Mutations in a minibinder against Trichuris major sperm protein

The target was the major sperm protein of Trichuris.

Target sequence: MSASKGFGLLLVPTESLVIEGKAADTVEVQLVLKNSNDNIRLAYKVKPASPSLIRTQPVIGILEPQQSAVVTVRRMPYDPEQYSGNVTKLLVMSLPISGKVSEPKVFWATTEKEPVKNRISIKIVQT

Starting binder, 63 residues: SEYQLEQYRELFSLFMPPREARRVYRQFRRLLKKASPRSARILFRLAVAAALEFDRRRARRSQ

Modelled complex:
Amino acid sequence: MSASKGFGLLLVPTESLVIEGKAADTVEVQLVLKNSNDNIRLAYKVKPASPSLIRTQPVIGILEPQQSAVVTVRRMPYDPEQYSGNVTKLLVMSLPISGKVSEPKVFWATTEKEPVKNRISIKIVQT
Amino acid sequence: SEYQLEQYRELFSLFMPPREARRVYRQFRRLLKKASPRSARILFRLAVAAALEFDRRRARRSQ
């Protein structure tokens, strides 16, 4: 198993995600995050490179040690004539946090620390 | 497809011991062979739910 570098956040899939469907449809797939640490809490934030095409829910969160979360990755309907590319990216950022942090929105708004970034390529397959 | 099968392998390996991961993988592989594209997306969602439930049960036993 090849773990991502940084603070112990594991992703499934690790590097690439394929979304197949008709351009006019909304298509949802899943990204699974796991905090592999025994004693370290992690905050995460998910940032699509093309936010009009790719949206995620949740966008931010906190993973306790060994906790997992499912991020729904939604590919929005699009006009194939306006979009010439078939690849975009999803950035998953993470940082360790103290036990007193309870609000991921406040943490991400106020932190000055540089997060570990895990990039996932998204391949768009029109059917 | 082969990329779909690899996603199942990664998923189950993350949450289950090797013997259990192999058993559950083979069950989902059989279902995936008969699945339409729409059914395949639903099937993976179910696989994720199963993996998380297995992990939750393991966490309760280790309290």

All structures and outcomes described here were computed predictions, and none was checked by experiment.

Trial 1 made R41F in the binder, which was predicted to be a poorer binder than the running best, then the starting design. R41, on helix 3, had rested against target V27. Phenylalanine replaced a flexible, charged side chain with a rigid ring, and the variant could not be placed reliably on the target.

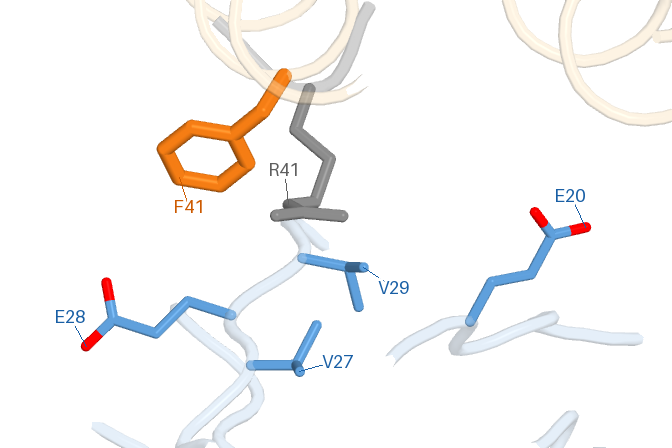
R41F with target E20, V27, E28 and V29, showing the old side chain in gray, the new one in orange and target residues in blue. Dashes in these pictures mark polar contacts in a single prediction; the text follows the consensus of the predictions, so the two can differ.

In trial 2, the predicted consequence of R41W was weakened binding. The binder again had no dependable binding position, so a contact between tryptophan and target V27 could not be established. Both aromatic side chains had fared poorly, suggesting that a broad ring was awkward here.

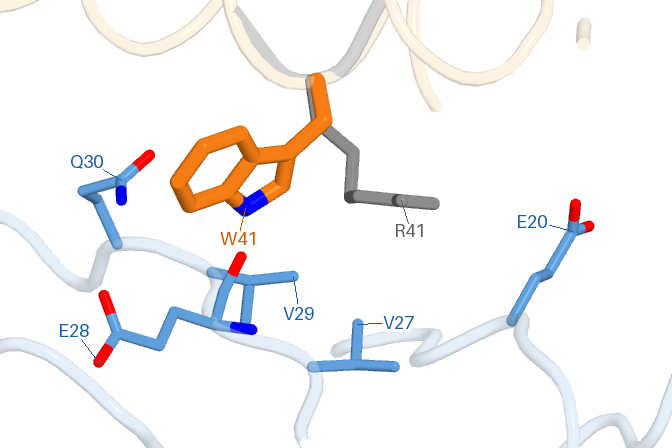
R41W laid onto the earlier design's pose, with target E20, V27, E28, V29 and Q30.

In trial 3, modelled binding given Y3E stayed about level, and the mutation was not kept. Y3, on helix 1, had lain against target V18. Glutamate retained that contact and formed a salt bridge with target K123, while binder Q7 settled against target P13 and binder F44 against target Q30. The added contacts brought no clear benefit, perhaps because an exposed charge pair gains little over contact with water.

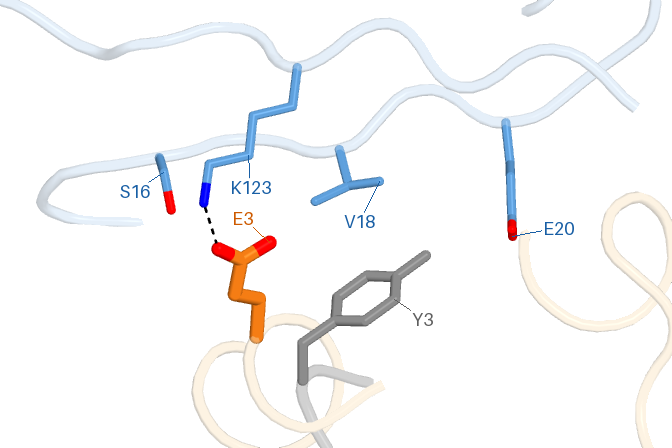
Y3E with target S16, V18, E20 and K123.

With V48F in place in trial 4, the target was predicted to be engaged worse than by the running best. V48, on helix 3, had made a hydrophobic contact with V32 on a target strand. The phenylalanine variant's placement was uncertain. A plausible reading was that the ring needed more room than there was between helix and strand.

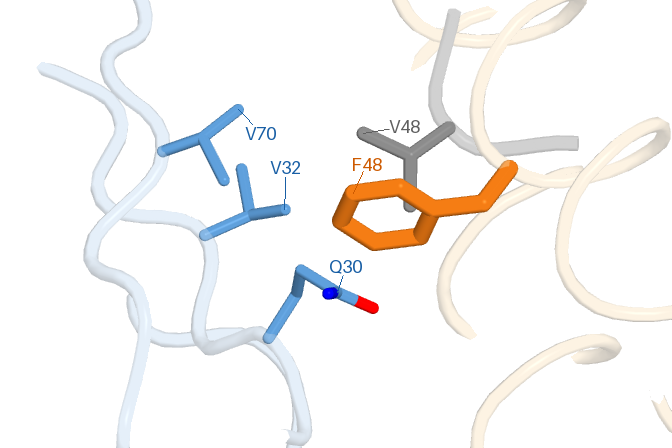
V48F with target Q30, V32 and V70.

Trial 5 introduced L11V and gave a binder expected to be poorer than the running best. L11, on helix 1, had only grazed target V12 and V32, yet no trustworthy complex emerged with valine. Valine is shorter and less suited to a helix, so either lost reach or a less stable helix could have contributed.

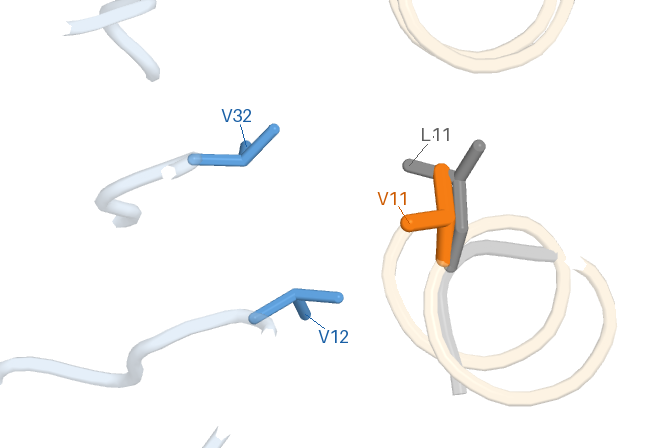
L11V laid onto the earlier design's pose, with target V12 and V32.

In trial 6, the computed consequence of F15I was weaker binding. The ring of F15, on helix 1, had lain across target V32, K34 and S68. Isoleucine kept the position hydrophobic but left the binding mode unresolved, which suggested that the ring's size and flat shape mattered for covering this patch.

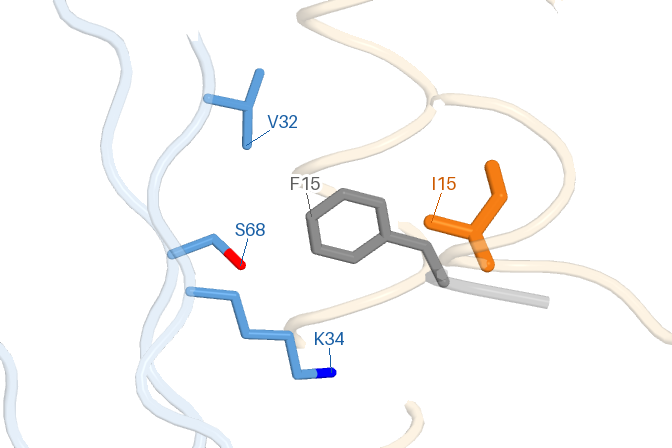
F15I with target V32, K34 and S68.

In trial 7, predicted binding given R41K dropped. Lysine kept the positive charge of the arginine that had met target V27, but the variant found no well-defined seat on the target. Charge alone therefore seemed insufficient at binder position 41.

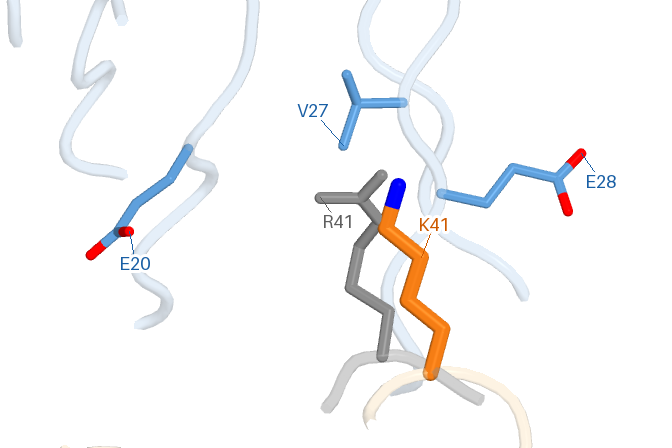
R41K with target E20, V27 and E28.

With L11N in place in trial 8, modelled engagement of the target was worse than with the running best. Leucine's light contact with target V12 and V32 gave way to an uncertain complex. Asparagine is polar and a weak helix former, and it probably made a poor neighbor for those valines.

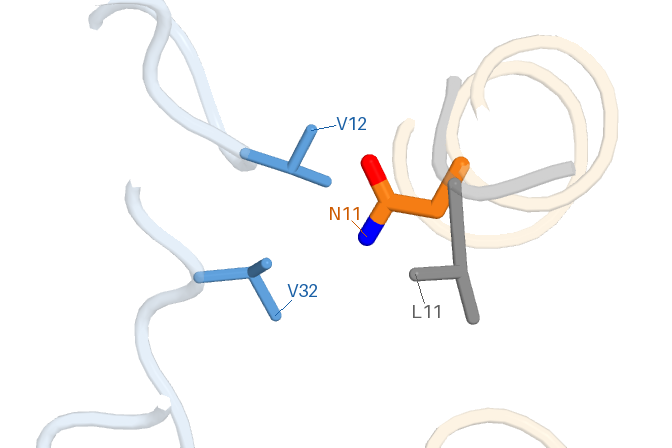
L11N laid onto the earlier design's pose, with target V12 and V32.

Trial 9 put R41L in the binder, which was predicted to be on par with the running best, so arginine stayed. Leucine might have replaced arginine's nonpolar contact with target V27, but its placement was too doubtful to confirm that. The contacts did not explain why leucine was tolerated when lysine and the aromatic residues were not.

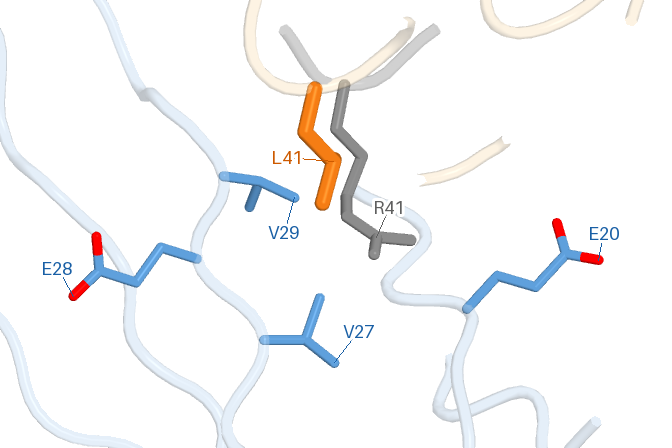
R41L with target E20, V27, E28 and V29.

In trial 10, the predicted consequence of Y3G was roughly preserved binding, and the running best was unchanged. Removing the side chain gave up the contact with target V18 and left no persistent contact at that position, while binder Q7 came to rest on target P13. Either tyrosine contributed little in the starting design, or the new contact offset its loss.

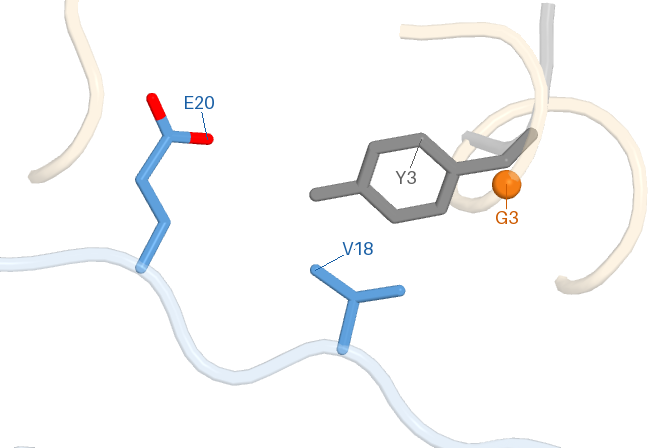
Y3G with target V18 and E20.

In trial 11, computed binding given F44D fell. F44, on helix 3, had only brushed target Q30, and the aspartate variant had no reliable bound arrangement. So slight a contact hardly explained the loss. The ring may also have supported the binder's own fold, which a small, charged side chain would do poorly.

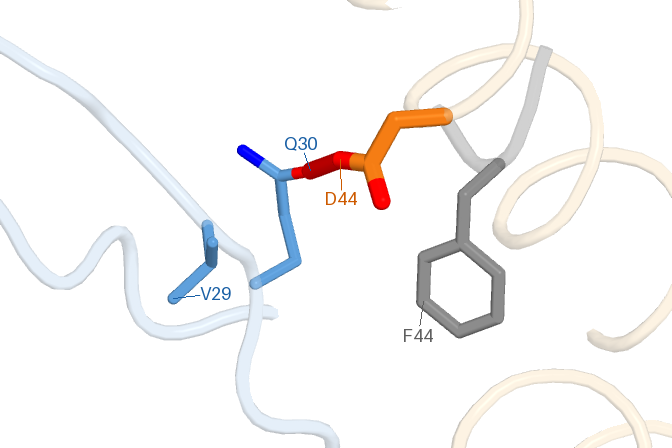
F44D with target V29 and Q30.

With Y3F in place in trial 12, the binder was expected to engage the target less well than the running best. The mutation removed only the hydroxyl from the ring beside target V18, yet the binding mode became uncertain. Since glutamate and glycine had both been tolerated, a simple need for that hydroxyl did not fit, and the result remained unexplained.

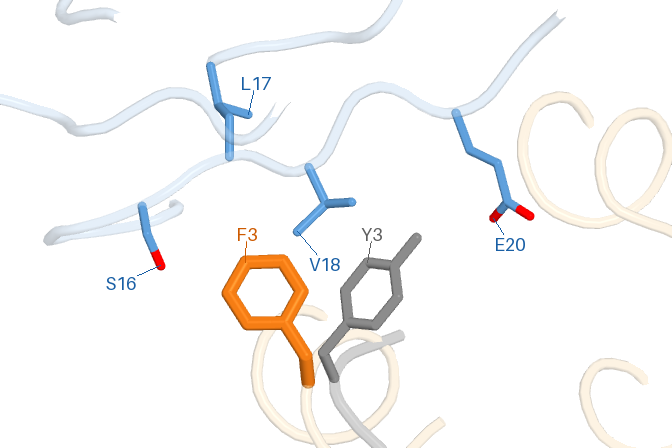
Y3F with target S16, L17, V18 and E20.

Trial 13 made L11R, giving a predicted poorer binder than the running best. A long, charged side chain replaced the leucine at the edge of target V12 and V32, and no convincing complex resulted. With valine, asparagine and arginine all worse, binder position 11 appeared to depend on leucine's combination of shape and nonpolar character.

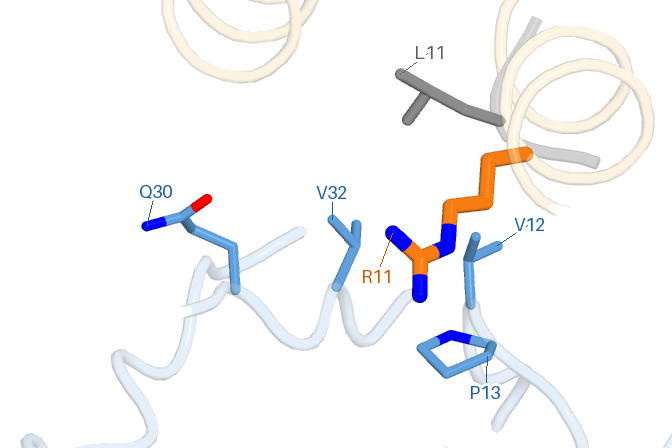
L11R laid onto the earlier design's pose, with target V12, P13, Q30 and V32.

In trial 14, the modelled consequence of L14D was weakened binding. L14, on helix 1, had nestled among target L10, V12 and K34. Aspartate could in principle have paired with the lysine, but the variant could not be positioned with confidence. Losing hydrophobic contact and bringing a charge toward that nonpolar patch probably outweighed any attraction.

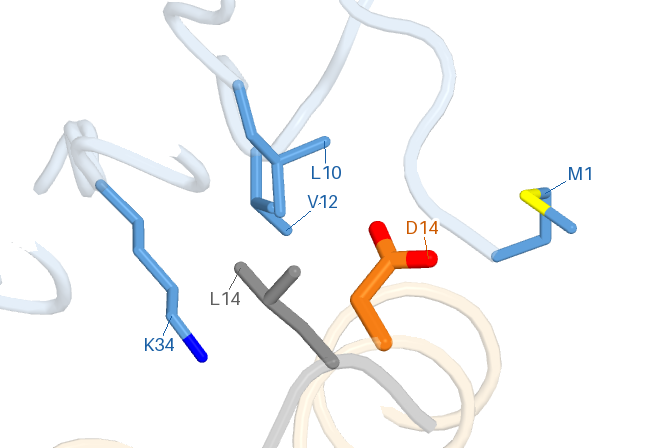
L14D with target M1, L10, V12 and K34.

In trial 15, predicted binding given R45Q dropped. R45, on helix 3, had made only glancing contact with target E28 and Q30, and the glutamine variant's position on the target was unclear. Glutamine is shorter and neutral, so it may have lost both reach and a longer-range attraction to the negative charge of E28.

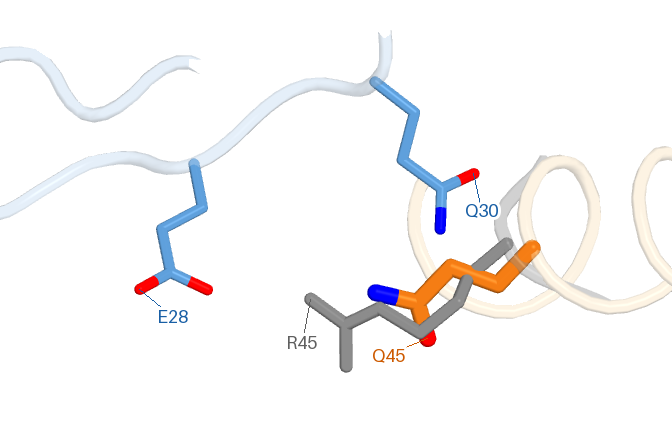
R45Q with target E28 and Q30.

With Q7L in place in trial 16, the target was predicted to be engaged far better than by the running best. Q7, on helix 1, had just skimmed target V12 and P13, whereas leucine sat against P13, in a target loop. A proline ring offers a nonpolar surface, which leucine can cover without burying a polar amide, and this likely contributed to the gain. The Q7L design became the running best.

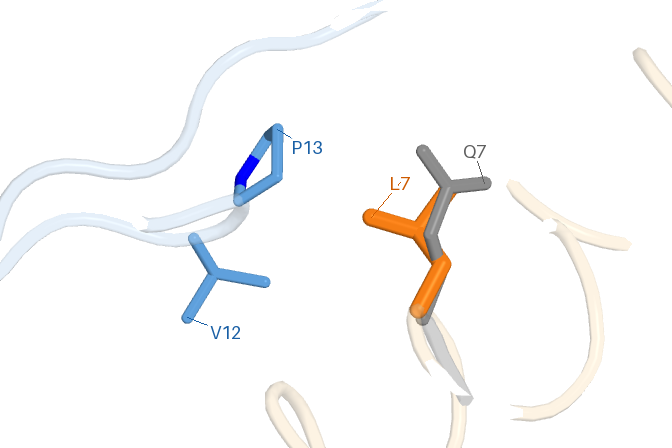
Q7L with target V12 and P13.

Trial 17 added A59R, and the result was predicted to be a better binder than the running best. A59, on helix 3, had made no lasting contact with the target, while arginine reached target Q66 and lay against it. The long side chain seemed to extend the interface to a polar residue beyond alanine's reach. A59R was carried forward together with Q7L.

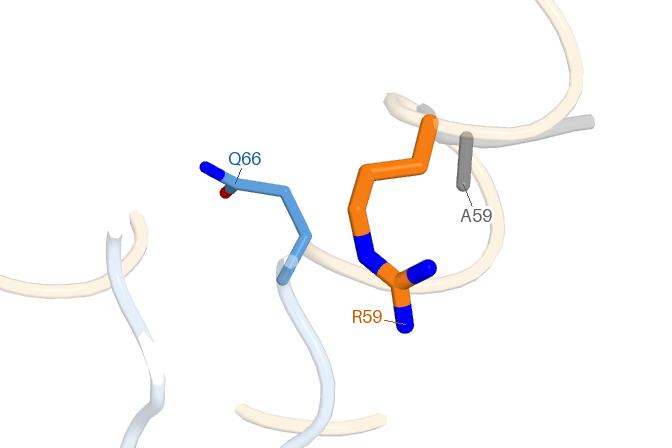
A59R with target Q66.

In trial 18, the predicted consequence of Y3R was greatly weakened binding, so tyrosine stayed. In this running best, Y3 lay against target L17 and V18 and formed a hydrogen bond to the V18 backbone. Arginine bonded to the backbone of target S16 instead. Binder E10 also lost its hydrogen bonds to the side chain and backbone of target T14, and a new bond from the backbone of binder L14 to target K34 did not compensate. Position 3 may have mattered more here than in the starting design, which had tolerated glutamate and glycine, although arginine itself could have been the difficulty.

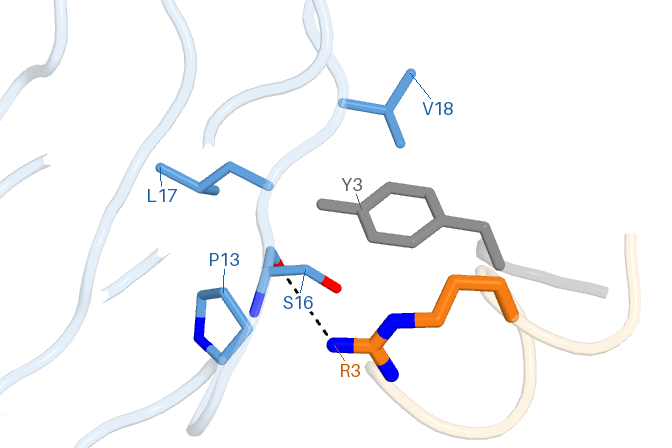
Y3R with target P13, S16, L17 and V18.

In trial 19, computed binding given L7Q dropped, and leucine was retained. Restoring glutamine traded the close contact with target P13 for faint contacts with target V12, P13 and L17. Because binder R59 was still present, this reversal supported a contribution from L7 in the newer design as well.

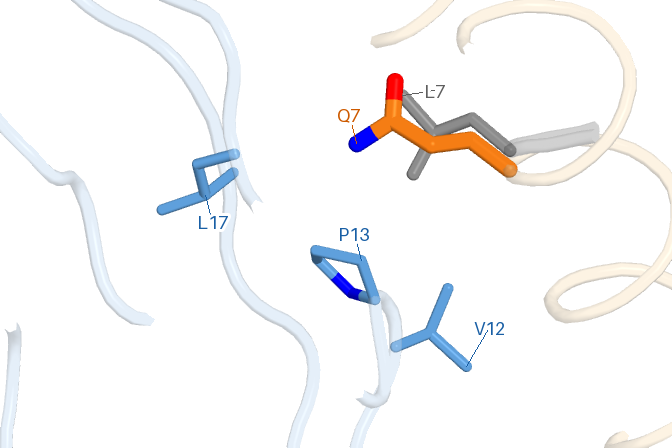
L7Q with target V12, P13 and L17.

The best design overall carried Q7L and A59R. It was predicted to bind far better than the starting design, and its interface was modelled with confidence.

Final binder: SEYQLELYRELFSLFMPPREARRVYRQFRRLLKKASPRSARILFRLAVAAALEFDRRRRRRSQ

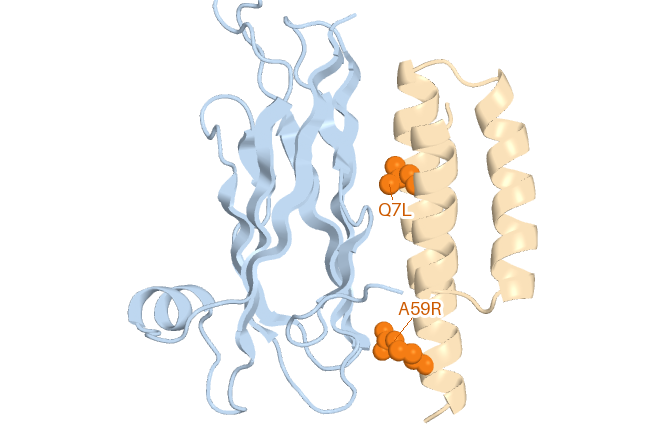
The whole final complex, with the target in pale blue, the binder in pale orange and the side chains changed by Q7L and A59R as orange spheres.

The predictions favored a binder whose helix 1 presented a largely nonpolar face to the target's strands and the loop at P13. Binder L7 covered target P13, L14 met target L10, V12 and K34, and F15 spread over target V32, K34 and S68, with leucine preferred at binder position 11. Hydrogen bonds accompanied this packing in the final design, from binder Y3 to the backbone of target V18 and from binder E10 to target T14.

On helix 3, the predictions favored a small hydrophobic V48 against target V32, phenylalanine over aspartate at position 44, and long arginines at positions 45 and 59 against target Q30 and Q66, respectively. Binder R41 met target V27 and bonded to the backbone of target E20, and only leucine had matched it among the replacements tried. Binder D55 formed a salt bridge with target K34, while binder R58 placed a like charge near that lysine, but neither position was varied.

The changes to avoid, according to the predictions, were aromatic rings at binder positions 41 and 48, polar or charged replacements at 7, 11, 14 and 44, and smaller branched side chains at 11 and 15. Lysine at 41, glutamine at 45, and phenylalanine or arginine at 3 were also disfavored.